# Substitutions in a minibinder against a family 2 glycosyltransferase

The target is a glycosyltransferase family 2 protein from the Klebsiella/Raoultella group.

Target sequence: MKAITLVVIYNKKIEDSTTIKSLLLSNYTGDLYIFNNGPSAINVSASYLELLQGKYSLINIIEDVNNRPLSTIYNDFLNAGDYDYYYLFDDDTTIPSNFFAAEQQIEYDLSLPIIVSAKSSDVVYPIVNNKVFHEREFPFNESDEVISIGSGLMVNKSLILKFEKIGLKPFDERFALYGVDYSLFRRLPFLKRAGYAVRLGISGTLHHSLSSEENHISAFRKRERLIDVMLTKLHYSRRKGPLQLLSILKTLAEHAVKSDFQNFKMLLGVCLHREHPRSTQYRNRLKNHNNIKLDKLDKLDKLDKE

Starting binder sequence: MDDDRVYVEIQFNKNGSVKVRVYDKNGKVTKTIKSSDKSDAFDLFKKVKKFYFDLFKLSDDIR

Structure prediction before any mutation:
């Protein structure tokens, strides 16, 4: 079995990543894929790099100054090489030493950890049928609706191949930060409607710091959440037709009534472009990161109406 | 200067060799650089990092 692990680094040295430190101490022996999401150039000492080279047979370090959306980072990673398993992590996850047990997850297309809040010690993910996971709900039924975050996901090659057969990327590139993780889970029903079985497994438990539990929320993160909510209404609403439109118009009107014209203008732009501004900017800077993907997404959104 | 907004992948192999791939703005590999000596691997990494960041710094100054 061949495995590769993505670690997305933001605003830190490689040696300061809790994820990479705990990965080194874990039973993981696959390849390593490090994406530096900036803002500064990646930084690693020679001695730490030698330590990594001592354990991992292949280390890919990716530098991109074009502010690549997280969705595109994930999809590019899932298309990197030919592996049996693809692991996803952020840079601040404490990975248990025995977390990696891929042989116990062979039958699943996607395995996800139970996420325990580092702050509250409560289970917070996965969300199964709109309720926090309880162990008696595993194994999952085919009809179960599962939502989780990206950290600690184990993607089987089988899932990637199923998405490829329906012309859909696993992660929705119309989202750039918030909503990216959820988009994978919101896209699983499209596979089921196309006649593919989707088998979900539980791979272990991770303790994780959640942005939703922070006491202070920056203006940047508030705007990111507004964009996520609007894109979710546009692309993954359970409300259809006139009800969907009313929900969108209500959101816009609420910002106009409050004289919040900056956010009104921003959200109106999101409605018109139907994607995160960062996704638009990145595609435009690369010219050929283009409309073919968006056209397929729109087609599948129409199929969801059936 | 055509600002191609390239990105760089640096692959470190178990035998100490290093492969550097430079990607163009379309996501195609335009250059592959290899070093077969592990003493050269870190030096190559430093040279590629410096070259890449010199291009980034110049582009950033235009912004």
């Amino acid at each position: 079995m061949k495995a590769i692990t993505l670690v997305v680094i933001y605003n830190k040295k490689i040696e300061d990543s809790t994820t990479i430190k705990s990965l080194l101490l874990s039973n993981y022996t696959g390849d390593l894929y490090i994406f530096n999401n900036g803002p500064s150039a990646i930084n690693v000492s020679a001695s730490y790099l030698e330590l990594l080279q001592g354990k991992y047979s292949l280390i890919n370090i990716i530098e991109d100054v074009n502010n690549r959306p997280l969705s595109t980072i994930y999809n590019d990673f899932l298309n990197a090489g030919d592996y049996d398993y693809y692991y996803l992590f952020d840079d601040d996850t404490t990975i248990p030493s025995n977390f990696f047990a891929a042989e116990q997850q062979i039958e699943y297309d996607l395995s996800l950890p139970i996420i325990v809040s580092a702050k509250s010690s409560d289970v917070v993910y996965p969300i199964v049928n709109n309720k926090v996971f309880h162990e008696r709900e595993f194994p999952f039924n085919e009809s179960d609706e599962v939502i989780s975050i990206g950290s600690g996901l184990m993607v089987n090659k089988s899932l990637i191949l199923k998405f490829e057969k329906i012309g859909l990327k696993p992660f929705d590139e119309r989202f750039a930060l918030y909503g990216v993780d959820y988009s994978l889970f919101r896209r699983l029903p499209f596979l089921k409607r196309a006649g593919y079985a989707v088998r979900l497994g539980i791979s272990g438990t991770l303790h994780h710091s959640l942005s939703s539990e922070e006491n202070h929320i920056s203006a940047f993160r508030k705007r990111e959440r507004l964009i996520d909510v609007m894109l979710t209404k546009l692309h993954y609403s359970r409300r259809k037709g006139p009800l969907q439109l009313l929900s969108i118009l209500k959101t816009l009107a609420e910002h106009a009534v409050k004289s919040d014209f900056q956010n009104f203008k921003m959200l109106l732009g999101v409605c018109l472009h139907r994607e995160h501004p960062r996704s638009t900017q990145y595609r435009n800077r690369l010219k050929n990161h283009n409309n073919i993907k968006l056209d397929k997404l729109d087609k599948l959104d129409k199929l969801d109406k059936e | 200067m055509d600002d191609d907004r390239v990105y760089v992948e640096i692959q470190f192999n178990k035998n100490g060799s290093v492969k550097v791939r430079v990607y163009d703005k379309n996501g195609k590999v335009t250059k592959t650089i290899k070093s077969s000596d592990k003493s050269d691997a870190f030096d190559l990494f430093k040279k590629v990092k410096k070259f890449y960041f010199d291009l980034f710094k110049l582009s950033d100054d235009i912004r």

Every structure and binding outcome here is computed, and none is measured.

## Step 1: V8L and N13Y

Per the model, binding after V8L and N13Y moves sharply upward relative to the starting design, which has no reliable placement on the target. Both positions lie in the binder's first strand. L8 now pairs its backbone with target E63 and rests against it, while Y13 makes a backbone hydrogen bond to target Q53 and leans on target L58. The larger side chains plausibly help settle this strand alongside the target's, though their effects cannot be separated. This variant becomes the incumbent, the design on which further substitutions are made.

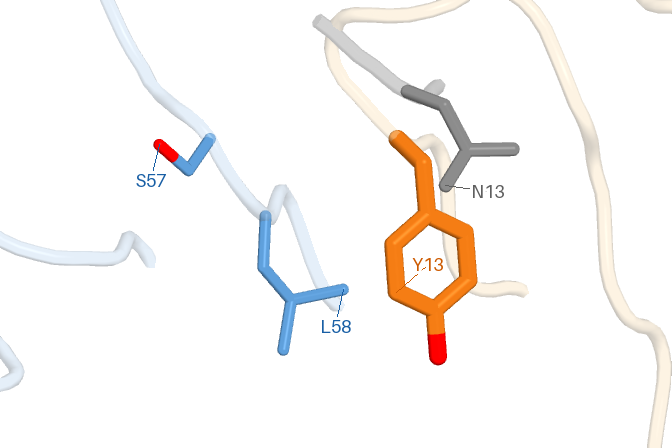
N13Y beside target S57 and L58, with the old side chain gray, the new one orange and target residues blue. Only one of the repeated predictions is pictured each time, with dashes for its possible hydrogen bonds; only those that persist from model to model count as bonds in the text.

## Step 2: D4W and K25W

Once D4W and K25W are introduced, the design is predicted to become a weaker binder. In the binder's loops, position 4 trades a glancing contact with target L286 for equally faint ones with H289 and I292. W25 keeps the lysine's contact with target L286 and adds Y282 and H289. The broader contact does not explain the loss, and the incumbent stays.

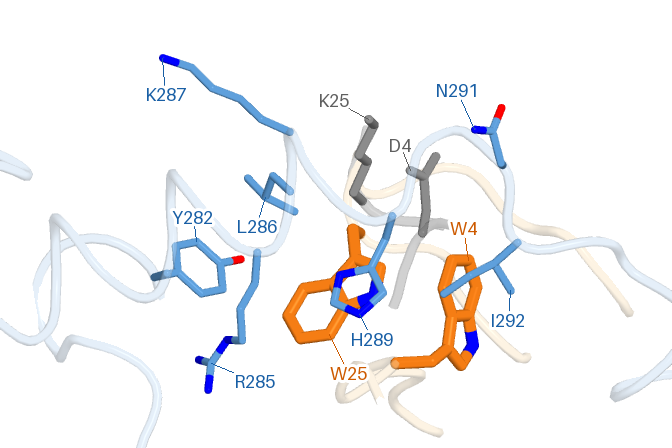
K25W and D4W near target Y282, L286, H289 and I292.

## Step 3: E9Y and R63W

Carrying E9Y and R63W, the binder is expected to bind far worse than the incumbent. E9, in the first strand, hydrogen-bonds to target N60 and lies against I62, while the binder's terminal R63 only grazes target P39. With both charged residues turned into bulky aromatics, no dependable complex emerges. Either change could be responsible, and neither is kept.

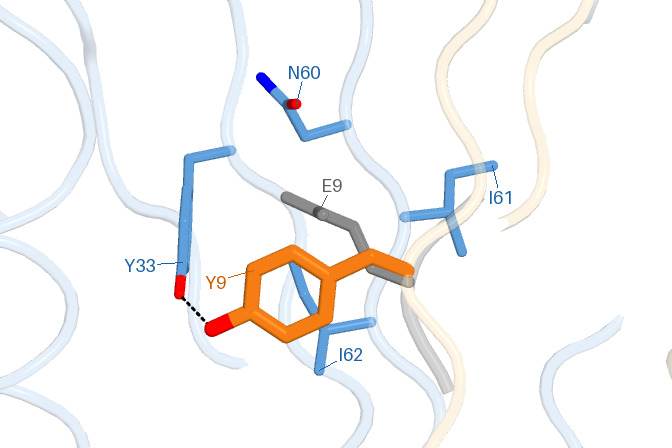
E9Y with target Y33, N60, I61 and I62.

## Step 4: D3N, Y13V and K25Q

With D3N, Y13V and K25Q applied, predicted binding is greatly reduced. In the incumbent, binder D3 brushes target N290, Y13 meets target L58 and K25 meets target L286; the variant cannot be placed reliably. Valine may cover the target's leucine less well than an aromatic ring, but two loop charges disappear at the same time. All three substitutions are dropped.

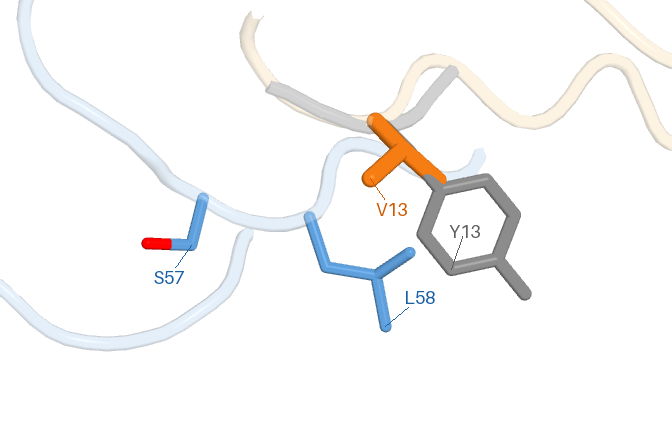
Y13V beside target S57 and L58.

## Step 5: D3E and V22K

Judged against the incumbent, the D3E and V22K variant's modelled hold on the target is far looser. Binder D3 and V22 make only marginal contact with target N290 and L300, respectively, yet the variant has no settled binding position. D3E preserves the charge, whereas V22K puts a charge at a hydrophobic position in the second strand and might disturb the binder's fold. The contacts cannot confirm this, and the incumbent stands.

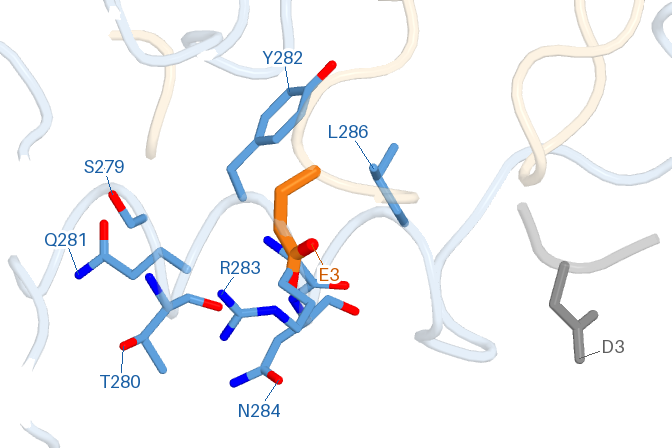
D3E laid onto the earlier design's pose, near target Q281, Y282, R283 and L286.

## Step 6: K31S and L55F

As a variant of the incumbent, the design with K31S and L55F is predicted to be a much weaker binder. K31, in the binder's third strand, forms a salt bridge with target D301, and L55, in its helix, lies against target K296. The variant lacks a credible bound arrangement and is discarded. Serine cannot supply the salt bridge, and phenylalanine may crowd its site; either could account for the drop.

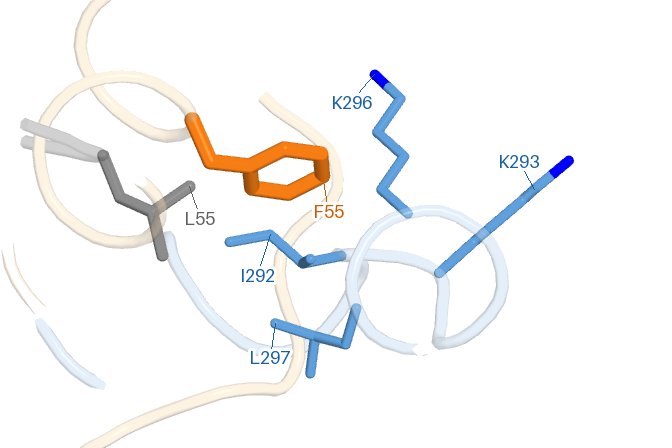
L55F among target I292, K293, K296 and L297.

## Step 7: Q11F, R21K and K49T

Per the model, binding after Q11F, R21K and K49T moves upward. In the first strand, F11 retains the glutamine's contact with target L58 and extends to N60. On the helix, K49 reaches target A41 and I42, whereas T49 sits against target E63. Binder position 21 has no consistent contact before or after.

The binder also shifts, bringing its Y52, F53 and F56 against target D64, S40 and K293, respectively, while Y52 loses a hydrogen bond to the target E63 backbone. A ring beside leucine and a shorter helix side chain may both improve the fit. All three substitutions enter the incumbent.

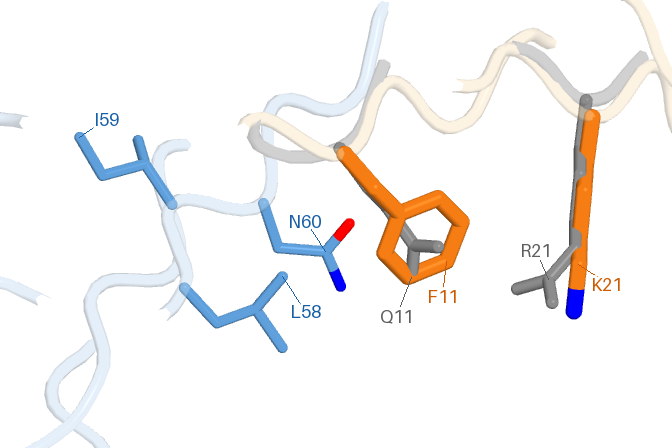
Q11F and R21K, shown with target L58, I59 and N60.

## Step 8: D3R, K34Y and F56D

Once D3R, K34Y and F56D are introduced, the design becomes a much weaker binder in the prediction. Binder positions 3 and 34 have little target contact in either form. The helix residue F56, however, rests on target V65 and K293, while D56 scarcely reaches V65, and binder Y52 loses contact with target D64. Putting a carboxylate beside valine in place of a nonpolar ring is a likely cost. The incumbent is unchanged.

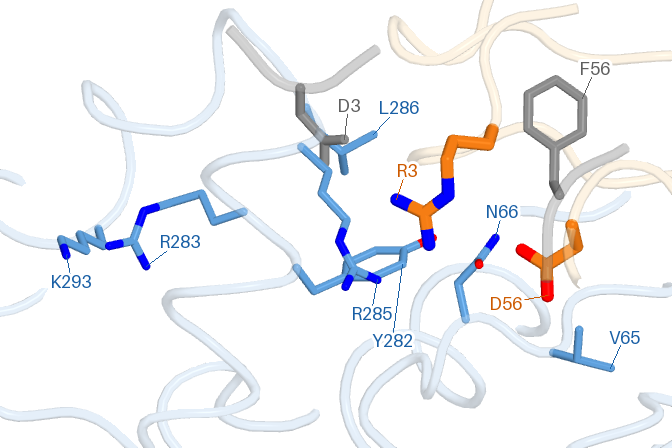
F56D and D3R with target V65, N66, Y282 and K293.

## Step 9: V6A and F42Y

Carrying V6A and F42Y, the binder is expected to bind much like the incumbent. On the helix, Y42 keeps the ring's contacts with target S45, A46 and L49 and adds a hydrogen bond to the V44 backbone. The small loop residue A6 gives up valine's contacts with target K293 and L297, and the binder shifts. A gain and a loss may cancel, or both may be negligible. The pair is not adopted.

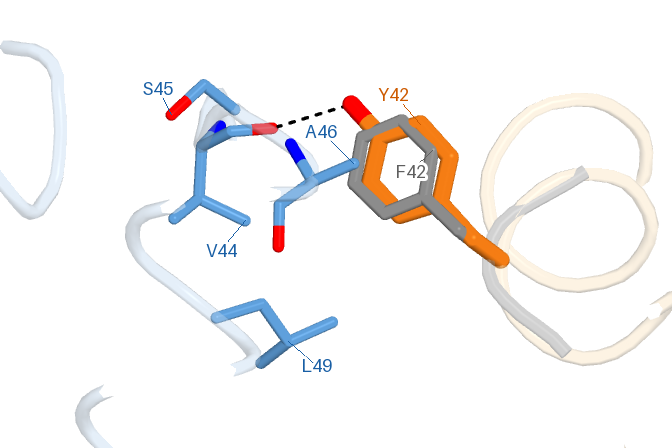
F42Y beside target V44, S45, A46 and L49.

## Step 10: Y52R and L58E

With Y52R and L58E applied, computed binding falls steeply. Binder Y52 spans target E63, D64 and V65 and hydrogen-bonds to the V65 backbone, but R52 only skims V65. Binder L58, in the loop after the helix, touches target P39 and V65, whereas E58 finds no lasting partner. Charged side chains seem poorly suited to this proline and valine surface, and the variant is set aside.

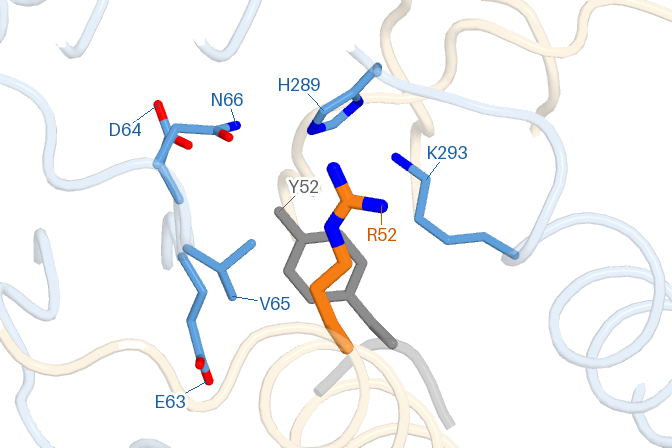
Y52R near target E63, D64, V65 and N66.

## Step 11: F42Y and F53W

Judged against the incumbent, the F42Y and F53W variant's predicted hold is firmer. Y42 again hydrogen-bonds to the target V44 backbone. Farther along the helix, W53 preserves phenylalanine's contacts with target S40, A41, E63 and V65, adds G38 and P39, and hydrogen-bonds to E63. Tryptophan offers both a wider ring and an NH donor. Since F42Y brings no net gain alongside V6A, W53 is an attractive explanation, but neither substitution is tested alone. Both are carried forward.

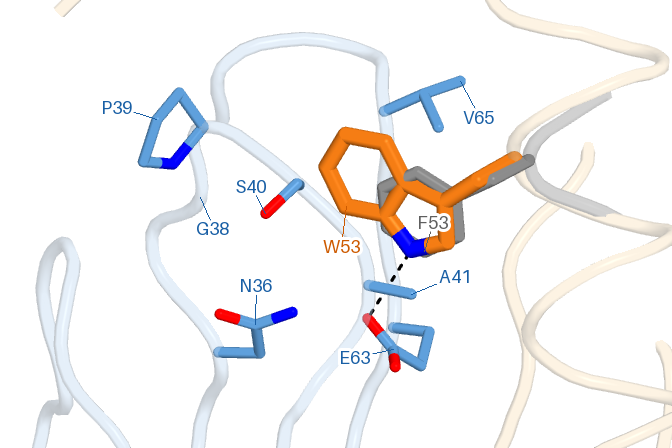
F53W among target G38, P39, S40, A41, E63 and V65.

## Step 12: N26Y and F45Y

As a variant of the incumbent, the design with N26Y and F45Y is modelled as a weaker binder. In a binder loop, Y26 reaches target L286, where asparagine has no regular partner. On the helix, F45 contacts target I42, V44 and I61; Y45 keeps only V44, hydrogen-bonding to its backbone. The hydroxyl may draw the ring out of a hydrophobic patch, costing more than the bond repays. Neither change is kept.

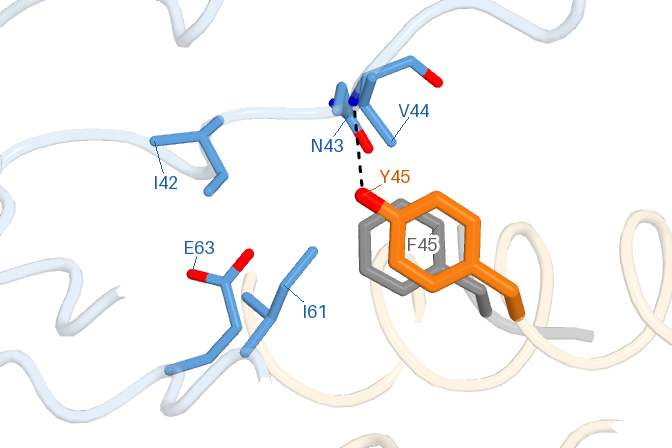
F45Y with target I42, V44 and I61.

## Step 13: D4T, R5E and L8H

Per the model, binding after D4T, R5E and L8H moves far downward. The binder shifts, and its position 4 moves from target L286 to H289 and N290. R5E removes a positive charge near target R68, but exchanges a hydrogen bond to Y282 and contacts with Y282 and L286 for contact with L297. H8 retains backbone pairing with target E63 and adds a hydrogen bond to it, while binder Y52 stops resting on that glutamate. The new polar contacts may come at the expense of overall fit. The incumbent remains.

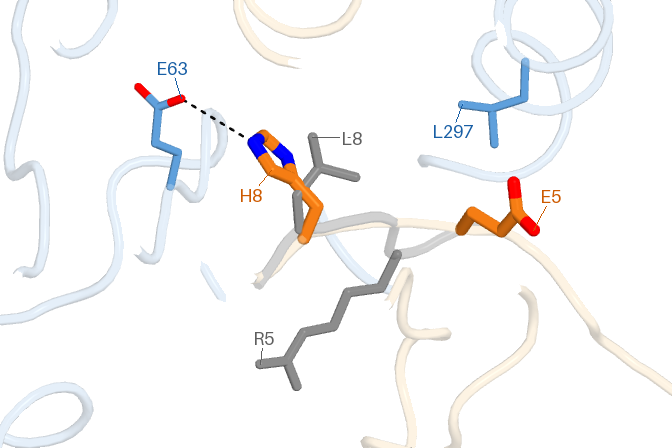
R5E and L8H with target E63 and L297, the old binder laid onto the new pose.

## Step 14: I10A and F11L

Once I10A and F11L are introduced, the binder is predicted to bind more weakly. Both shrink side chains in the first strand. A10 keeps its backbone bond to target I61 but no longer nestles against it, while L11 still reaches target L58 and N60. Binder F45 also loses contact with target V44. Thinner hydrophobic coverage around the paired strands is a possible cause, and the pair is dropped.

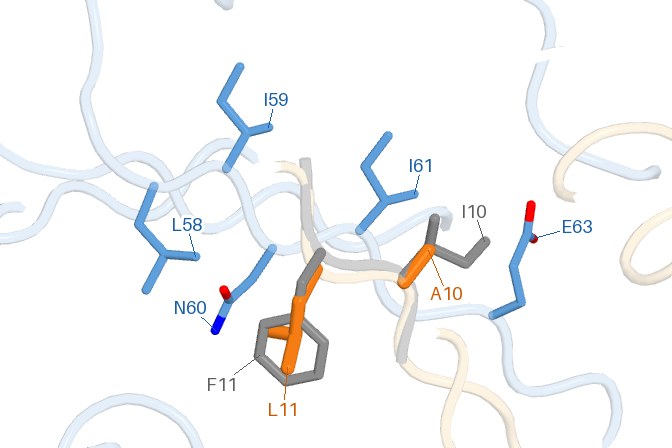
I10A and F11L along target L58, I59, N60 and I61.

## Step 15: D4Q, K14S and R63M

Carrying D4Q, K14S and R63M, the binder is computed to bind about as well as the incumbent, which is retained. All three positions lie in loops. S14 keeps the backbone pairing with target S57, which needs no lysine side chain. Q4 trades target L286 for fleeting contacts around H289, and M63 loses arginine's contact with target Y10. These losses appear tolerable, as does that of binder E9's hydrogen bond to target N60.

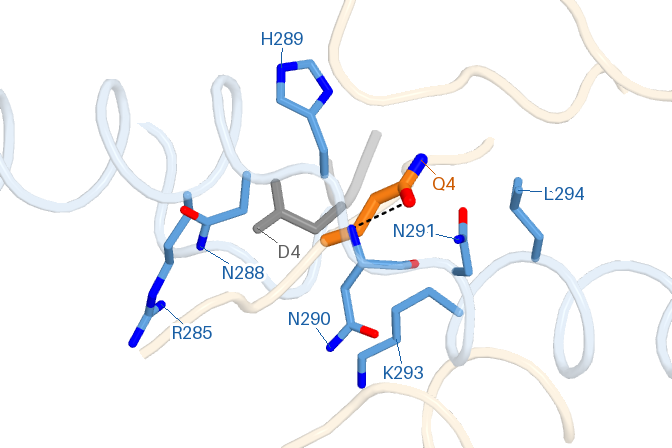
D4Q near target N288, H289, N290 and L294.

## Step 16: K25L and L55V

With K25L and L55V applied, predicted binding is enhanced. The loop residue L25 keeps the contact with target L286 and adds N66 and R285, while V55 still meets target K296. Binder T30 gains contact with target I292, although binder I10 no longer lies snugly against target I61. Leucine may suit a site beside a leucine and an arginine because it is nonpolar and moderate in size, unlike the glutamine and tryptophan tried earlier. Valine's share is unknown, and both join the incumbent.

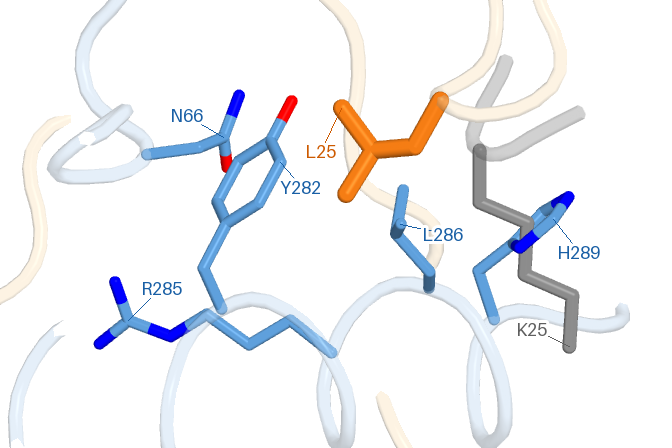
K25L among target N66, R285 and L286.

## Step 17: Y7M and N26Y

Judged against the incumbent, the Y7M and N26Y variant's expected hold is far looser. In the first strand, M7 keeps tyrosine's contact with target D64 and adds I62. Binder N26 by now hydrogen-bonds to target H289, and Y26 forfeits this without a replacement. The binder shifts, and its L25 parts from target N66. Both variants containing N26Y lose ground, suggesting that this loop prefers the small amide, though each has a second change. The incumbent stays.

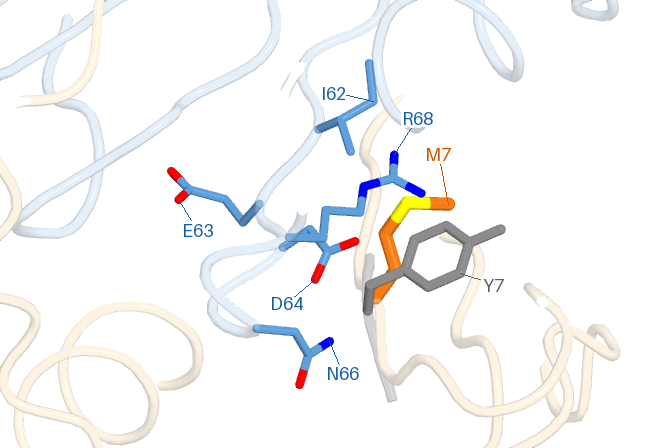
Y7M beside target I62, D64, N66 and R68.

## The final design and what the target wants

The best design by prediction comes from step 16 and carries V8L, Q11F, N13Y, R21K, K25L, F42Y, K49T, F53W and L55V. It is modelled to bind far better than the start, with a confidently predicted interface.

Final sequence: MDDDRVYLEIFFYKNGSVKVKVYDLNGKVTKTIKSSDKSDAYDLFKKVTKFYWDVFKLSDDIR

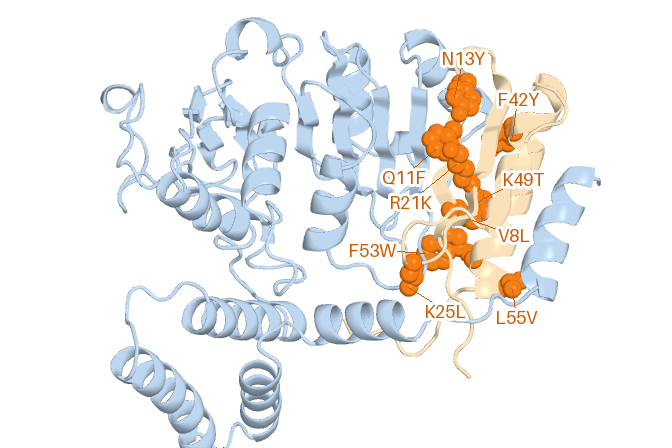
The final complex, with the target pale blue, the binder pale orange and side chains that differ from the start as orange spheres.

The predictions favor a binder whose residues 8, 10, 12 and 14 pair their backbones with target E63, I61, I59 and S57. Substantial side chains accompany this pairing: aliphatic at 8 and 10, aromatic at 11 to 13.

On the binder's helix, they favor rings matched to their surroundings: plain phenylalanine at 45 for target I42, V44 and I61, and hydrogen-bonding aromatics at 42, 52 and 53 for the target's V44 backbone, V65 backbone and E63. Compact residues fit at binder positions 49 and 55. Toward the target's C-terminal region, the favored design has leucine at 25, asparagine at 26, phenylalanine at 56 and a lysine at 31 to pair with target D301.

The predictions disfavor variants that put charges at binder positions 22, 52, 56 or 58, trim the strand's hydrophobic side chains, or add large aromatics to loops. An extra hydrogen bond is no assurance of better modelled binding, particularly when hydrophobic contact is lost. Because every step changes several residues, these preferences are better supported in combination than at any single position.